# Mutating a nanobody against a Cyanobium gracile anti-anti-sigma factor

The target was the anti-anti-sigma regulatory factor (antagonist of anti-sigma factor) from Cyanobium gracile.

Target sequence: MIHPSGILDEVSGRALLGEVCQALSAGEERVVIACEGITFMDSNGFSALVRCLKKVREAGHRLSLQSPGPQMKMVLEMTGTDKIFEVV

Starting nanobody (VHH), 118 residues: QVKLEESGGGLVQAGGSLRLSCAASGSVSRISIIGWFRQAPGKEREFVADINVRRGRTYYADSVKGRFTIYRDNYKNTVYLQMNSLKPEDTAVYYCNAELRGELPNYWGQGTQVTVSS

In silico complex, binder last:
Amino acid sequence: MIHPSGILDEVSGRALLGEVCQALSAGEERVVIACEGITFMDSNGFSALVRCLKKVREAGHRLSLQSPGPQMKMVLEMTGTDKIFEVV
Amino acid sequence: QVKLEESGGGLVQAGGSLRLSCAASGSVSRISIIGWFRQAPGKEREFVADINVRRGRTYYADSVKGRFTIYRDNYKNTVYLQMNSLKPEDTAVYYCNAELRGELPNYWGQGTQVTVSS
């Protein structure tokens, strides 16, 4: 389980993608991102999150978001990606 | 393009069982994961279970572990959700969902109503 915290932006988004790739290399078939610590997600952070999803799906695996906050949920709904991100 | 058709929903008494079916058609060779989600009135859609159709690995929400079983029939491109020991809180519209390898859009069925009476 991966625990980003604070603002999900371009820099922390790149770090998040690196952690996702490491989990995939270790053989994880279900990657879970614990979102409770994310206080805000900007457009670059959202783009990084989409890249994480794409990377996991290229491996044929599932990405799950755990406990996204209200602002993050709003971004997913506004972009229509609430239909492609699994929230647990 | 993938099309998903759910069936098997209905009304059942608490403690009973139902089997939901999700039949996939179209470009089915690219499907990596088929799963079930549910949404009760006034609640957010929640994950129920999924299966990696190539590897057969399954995953369940804690609320359904031990009661629900997901499995597939490769010949029919159909995934089943066997729901046992049903409770009133399992009442929801159940949606089938498919992920294709390397694609971002999910594919969703229209949903099938499951109602569990006490």

The site on the target spanned helix residues L53, K54, R57, K73, K83 and I84, strand residues R30 and R62, and loop residues including E29, G60, H61 and E86. Numbering is sequential along each chain and follows no antibody scheme.

Structures and mutation effects alike came from computational prediction, not measurement. Each candidate was made from and compared with the parent, the best design up to that point.

## Candidate 1: I33R

Binder I33, in CDR1, rested against target H61 and R62. I33R was predicted to yield a looser binder and was not kept. The model could not place the candidate reliably, leaving the cause open.

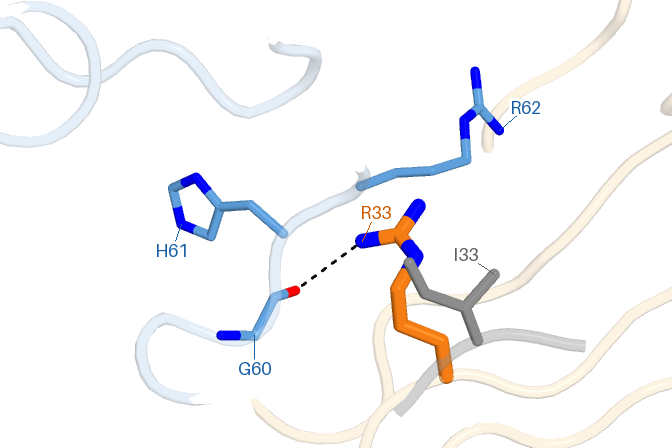
I33R near target G60, H61 and R62, with the old side chain gray, the new one orange and target residues blue. In every panel, a dashed line is a polar contact in that particular model; the text goes by what most predictions agree on, which may be fewer bonds.

## Candidate 2: D50Q

Binder D50, in CDR2, formed salt bridges with target R30 and R62, although it also lay near the like-charged target E86. D50Q left the nanobody a weaker predicted binder and was dropped. No dependable pose emerged. Neutral glutamine cannot form salt bridges, a loss that probably outweighed any relief from repulsion.

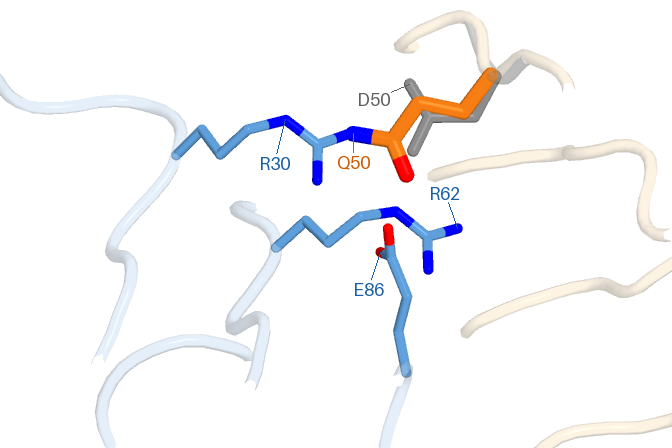
D50Q overlaid on the parent's pose, with target R30, R62 and E86.

## Candidate 3: Y59E, E99Q and N106Y

Binder Y59 (CDR2) lay against target R30. In CDR3, E99 paired with target R57 and R62, while N106 hydrogen-bonded to target R57 and the backbone of K83 and I84. The variant was modelled to engage the target less strongly than the parent and was set aside. Its placement was uncertain, and no single mutation could be blamed.

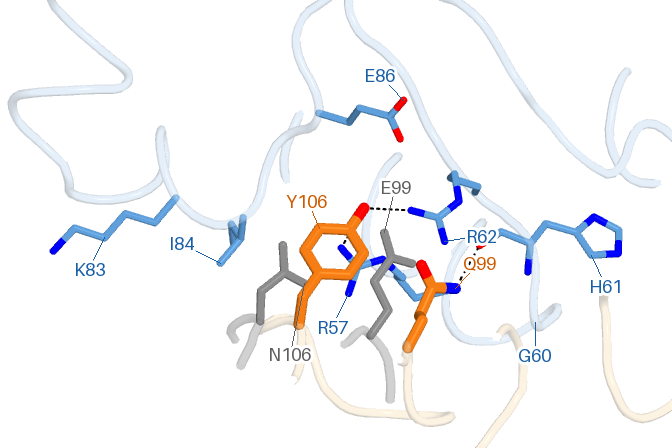
N106Y and E99Q among target residues including R57, R62, K83 and I84.

## Candidate 4: P105F

Binder P105, in CDR3, only grazed target R57 and I84. Essentially no effect on affinity was predicted for P105F, so the parent stayed. Phenylalanine settled against target I84, while binder R45 lost its hydrogen bond to the backbone of target D82. The gain and loss may have offset each other.

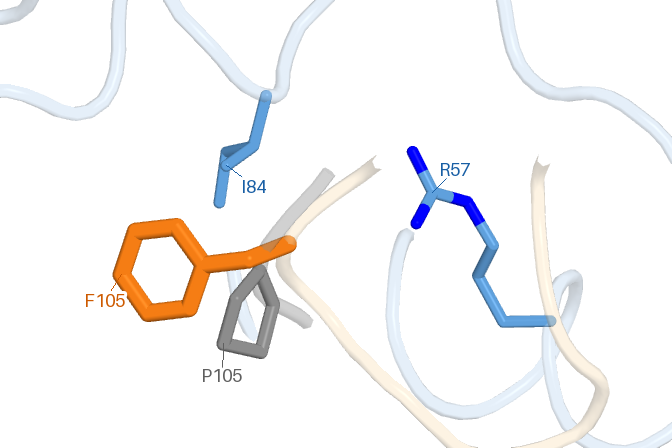
P105F beside target R57 and I84.

## Candidate 5: D50M

Methionine replaced the binder aspartate that bridged target R30 and R62. The prediction marked D50M as affinity-reducing, and it was discarded. The binding geometry was unresolved. With both a polar and a hydrophobic neutral residue faring worse, negative charge seemed the useful property beside these arginines.

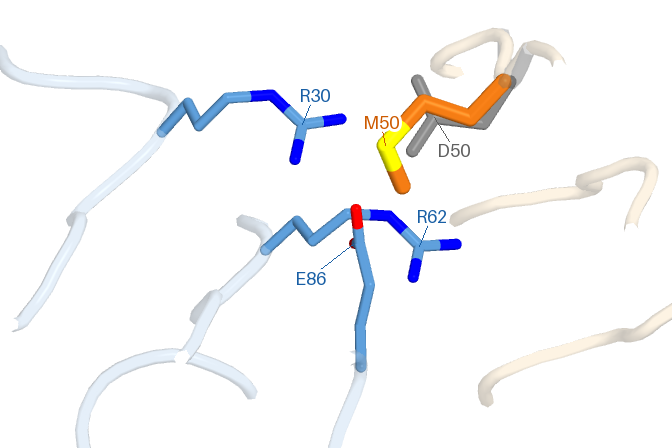
D50M overlaid on the parent's pose, with target R30, R62 and E86.

## Candidate 6: R57G, G102Y and N106W

Binder R57 (CDR2) formed a salt bridge with target E29. In CDR3, G102 shared a backbone hydrogen bond with target R57, and N106 bonded to target R57, K83 and I84. Together the mutations were predicted to yield a looser binder, and none was kept. Without a trustworthy pose, a lost charge pair could not be distinguished from crowding by the new aromatic rings.

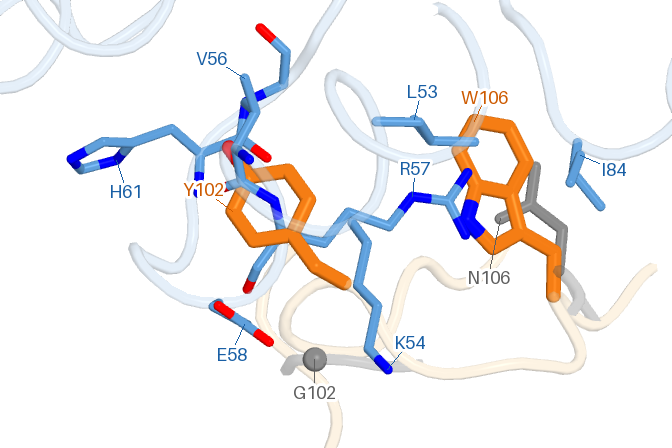
N106W and G102Y on the parent's pose, with target residues including L53, R57, E58 and I84.

## Candidate 7: Y59M, L104M and N106D

Binder Y59 touched target R30, L104 (CDR3) lay against target L53 and K54, and N106 bonded to target R57 and the backbone of K83 and I84. The combination left the nanobody a weaker predicted binder, and the parent stood. No clear pose was found. Aspartate cannot donate hydrogen bonds to backbone carbonyls as asparagine can, but its contribution was not isolated.

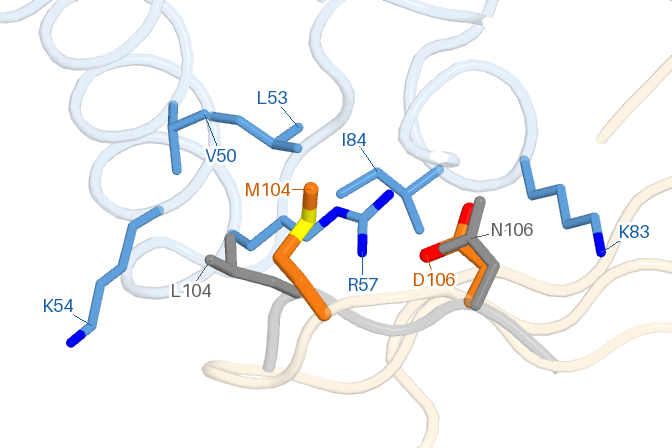
L104M and N106D on the parent's pose, with target residues including L53, K54, K83 and I84.

## Candidate 8: E99H

Binder E99 formed salt bridges with target R57 and R62. The E99H variant was predicted to engage the target more strongly than the parent, and replaced it.

Histidine hydrogen-bonded to target R57 and lay against both arginines. Binder Y59 gained a hydrogen bond to target E29, binder D50 no longer sat close to target E86, and binder R45 lost its bond to target D82. A flat imidazole can both pack against arginine and accept a hydrogen bond from it, which may have suited this spot better than a second acid near target E86.

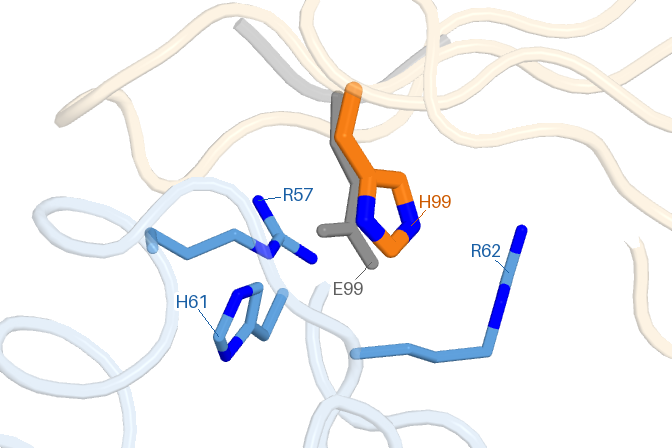
E99H with target R57, H61 and R62.

## Candidate 9: I33F, D50V and Y59L

Binder I33 covered target G60, H61 and R62, D50 paired with target R30 and R62, and Y59 contacted target E29 and R30. The computed effect on affinity was strongly detrimental, and the set was dropped. The complex could not be modelled with confidence. Losing the charge at position 50 plausibly contributed, as earlier, though the other mutations may have too.

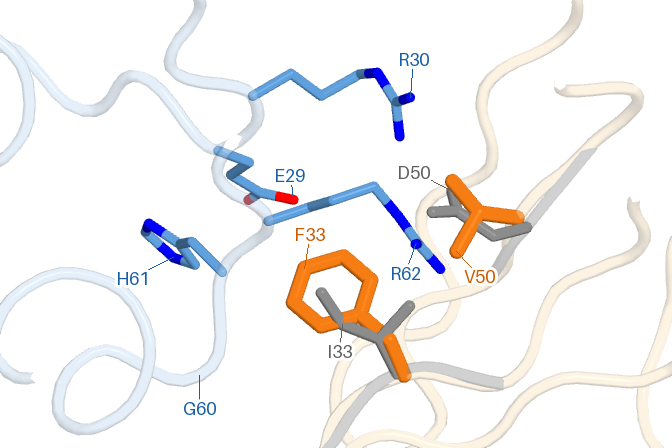
I33F and D50V on the parent's pose, with target E29, R30, G60, H61 and R62.

## Candidate 10: S32R, I33T and L104F

In the binder's CDR1, S32 touched target G60, and I33 lay along target G60 to R62. Binder L104 met target L53 and K54. The prediction classed the set as strongly affinity-reducing, so it went no further. There were no reliable contacts to explain the loss or divide it among the mutations.

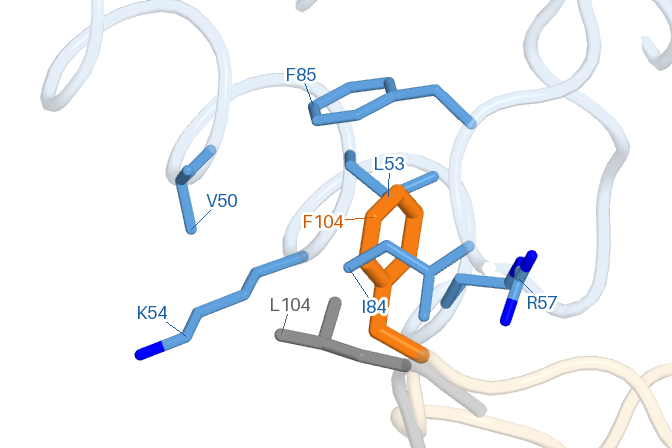
L104F on the parent's pose, with target residues including L53, K54, R57 and I84.

## Candidate 11: L104V

Binder L104 leaned on target L53 and K54 while its backbone bonded to target R57. L104V was expected to yield a looser binder, so leucine stayed. The pose was uncertain, but the shorter, beta-branched valine may have been unable to reach the same helix surface.

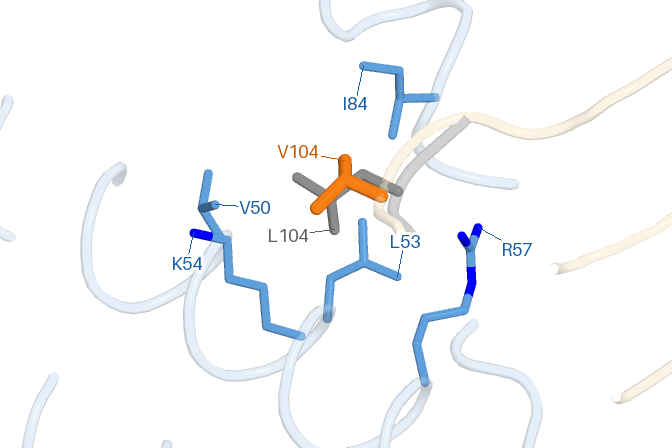
L104V with target V50, L53, K54, R57 and I84.

## Candidate 12: N97S, H99F and R101S

In the binder's CDR3, N97 brushed target R62, H99 contacted target R57 and R62, and R101 bonded to the backbone of target E58. These mutations left the nanobody a much weaker predicted binder and were rejected. No convincing arrangement emerged. Phenylalanine keeps a ring but lacks histidine's hydrogen bonding, one possible cause among several.

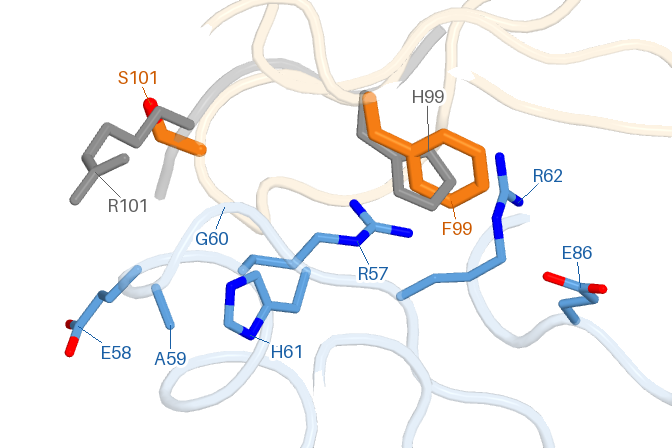
H99F and R101S on the parent's pose, with target residues including R57, E58, R62 and E86.

## Candidate 13: G102E

Binder G102 made a main-chain hydrogen bond with the backbone of target R57. The G102E variant was computed to engage the target less strongly than the parent and was not retained. Its placement was unclear. Glutamate may have restricted a turn that favored glycine, or been repelled by nearby target E58.

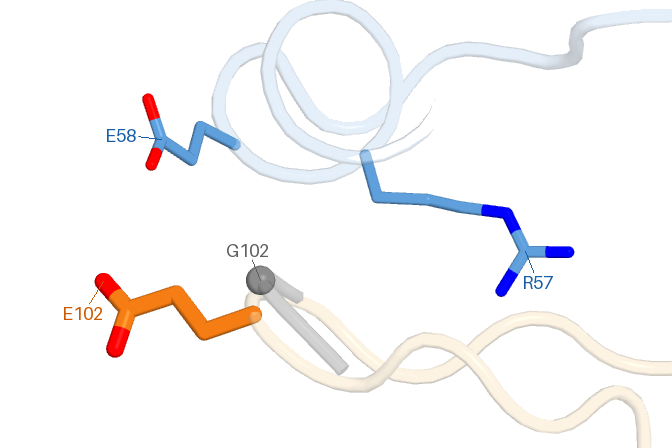
G102E beside target R57 and E58.

## Candidate 14: I33R

Binder I33 lay against target G60, H61 and R62 in a parent that now carried H99. The predicted effect of I33R on affinity was strongly beneficial, and the candidate became the parent.

Arginine formed a salt bridge with target E29, bonded to the backbone of target G60 and packed along G60 and H61, despite the nearby positive charge of target R62. Binder H99 gained a hydrogen bond to target E86, and binder L104 and P105 gained packing against target R57 and I84, respectively. Binder S32 and N52 lost their contacts with target G60, and D50 its bridge to target R30.

The same mutation had lowered predicted affinity in candidate 1, where the only difference was E99. Histidine at 99 perhaps allowed a seating in which arginine could reach target E29.

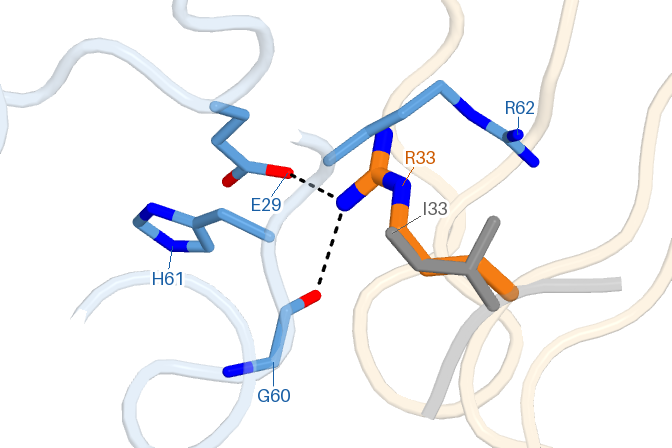
I33R with target E29, G60, H61 and R62.

## Candidate 15: S32R

Binder S32 no longer had a consistent target contact. S32R was predicted to be about affinity-neutral and was not adopted. Arginine bonded to the backbone of target R57 and touched target G60, perhaps gaining only enough to pay for ordering a long side chain.

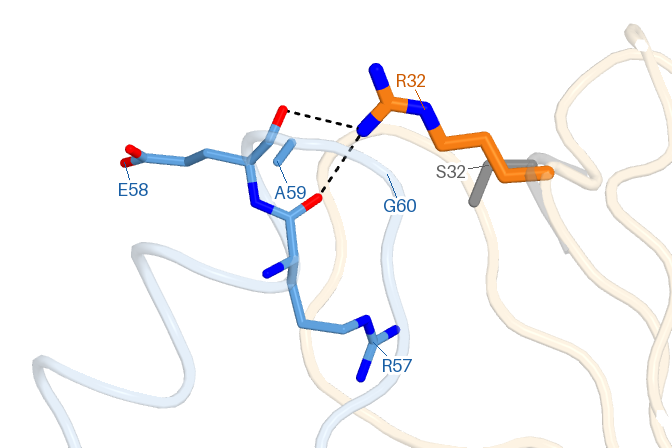
S32R with target R57, E58, A59 and G60.

## Candidate 16: E103Q

Binder E103, in CDR3, bonded to target R57 through its own backbone. E103Q was modelled to yield a binder roughly equivalent to the parent, which stayed. The backbone bond persisted, though binder Y59 lost its hydrogen bond to target E29. The charge at 103 appeared to matter little.

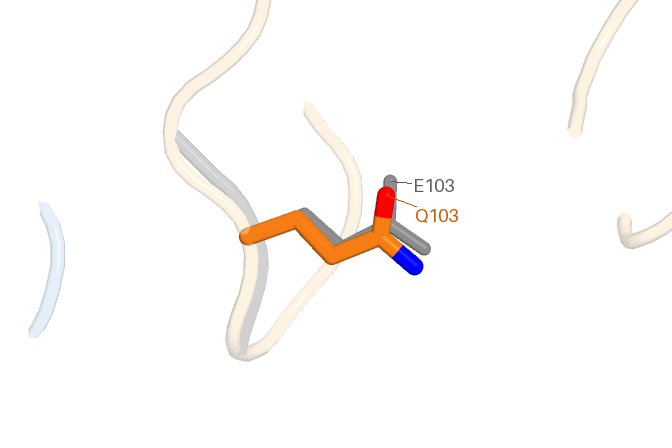
E103Q, with no target residue near enough to be drawn.

## Candidate 17: R33S

Binder R33 paired with target E29 and lay along target G60 and H61. R33S left the nanobody a much weaker predicted binder, so arginine remained.

Serine hydrogen-bonded to target R62, and binder N52 regained its bond to target G60. However, framework residues F37 and F47 lost their packing against target R62, as did binder L104 against target R57. Arginine's reach and charge apparently helped seat the wider interface.

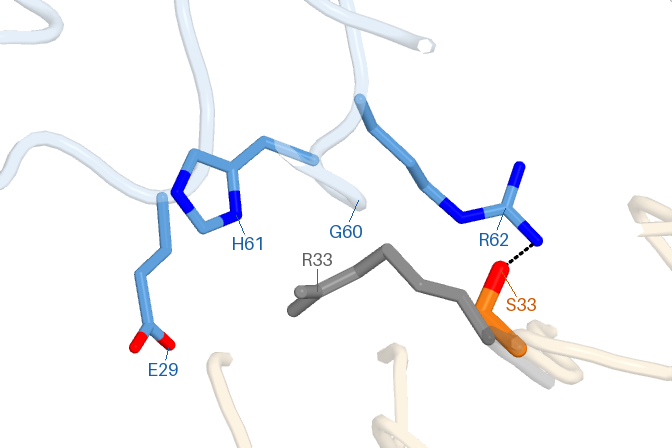
R33S with target E29, G60, H61 and R62.

## Candidate 18: H99G

Binder H99 hydrogen-bonded to target R57, R62 and E86. The H99G variant was predicted to engage the target far less strongly than the parent and was discarded.

Glycine made only glancing contact with target R57. Binder R33, F47 and Y59 also lost contacts, while binder S32 and R55 gained some. Removing the imidazole probably emptied a central polar junction that those gains could not replace.

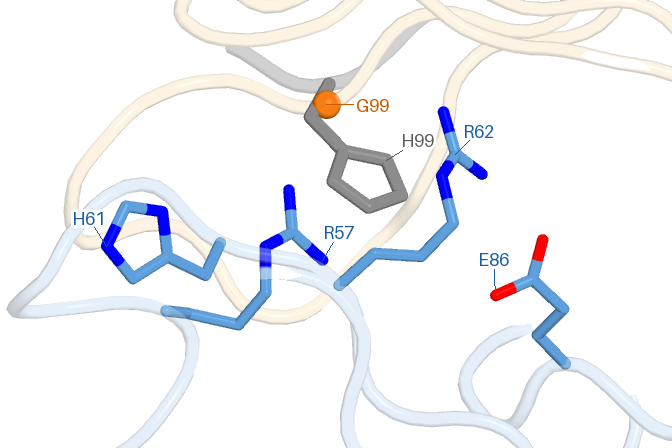
H99G with target R57, H61, R62 and E86.

## Candidate 19: Y59S, E103S and P105G

Binder Y59 hydrogen-bonded to target E29, the backbone of E103 bonded to target R57, and P105 rested on target I84. The computed effect on affinity was beneficial, and all three mutations were kept.

Binder S59 only skimmed target E29 and R30. S103 preserved the backbone bond to target R57 and G105 added its own, while binder N106 lost a backbone-to-backbone bond with target K83. Glycine supplies flexibility and an amide hydrogen that proline lacks, which may have helped CDR3 fit around target R57, but none of these mutations was tested alone.

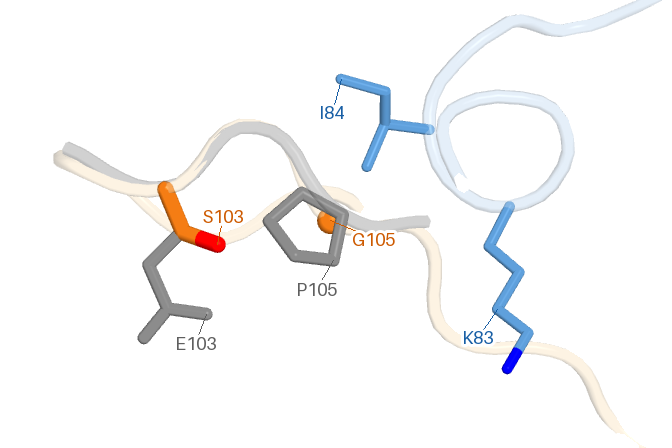
P105G and E103S with target K83 and I84.

## What this target wants from a binder

Candidate 19 was the best design, with far better predicted binding than the start. It carried I33R, Y59S, E99H, E103S and P105G.

Final sequence: QVKLEESGGGLVQAGGSLRLSCAASGSVSRISRIGWFRQAPGKEREFVADINVRRGRTSYADSVKGRFTIYRDNYKNTVYLQMNSLKPEDTAVYYCNAHLRGSLGNYWGQGTQVTVSS

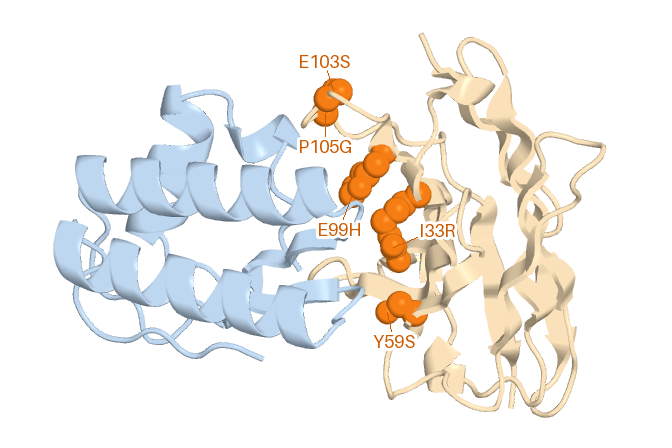
The final complex, with the target pale blue, the binder pale orange and side chains differing from the start as orange spheres.

The predictions favored a binder built around target R57 and R62. At binder position 99 they preferred histidine, whose ring packed against both arginines and hydrogen-bonded to them and to target E86. With that histidine present, they strongly favored arginine at 33, reaching target E29 and the G60 backbone. They also favored an acid at 50 facing target R62, leucine at 104 against the target helix, and glycine at 102.

In the final model, the backbone of binder residues 103 to 105 held target R57, and N106 bonded to the backbone of target K83 and I84, although 106 was never mutated alone. Framework F37 and F47 covered target R62, binder E44 paired with target K73, and binder R57 with target E29.

The predictions argued against neutralizing binder position 50, shrinking 33, 99 or 104, or placing glutamate at 102. Larger side chains at 32 and 105 added contacts without a predicted gain. Context also mattered: arginine at 33 was disfavored with E99 and favored with H99, so a rejected mutation can merit another test once the interface has changed.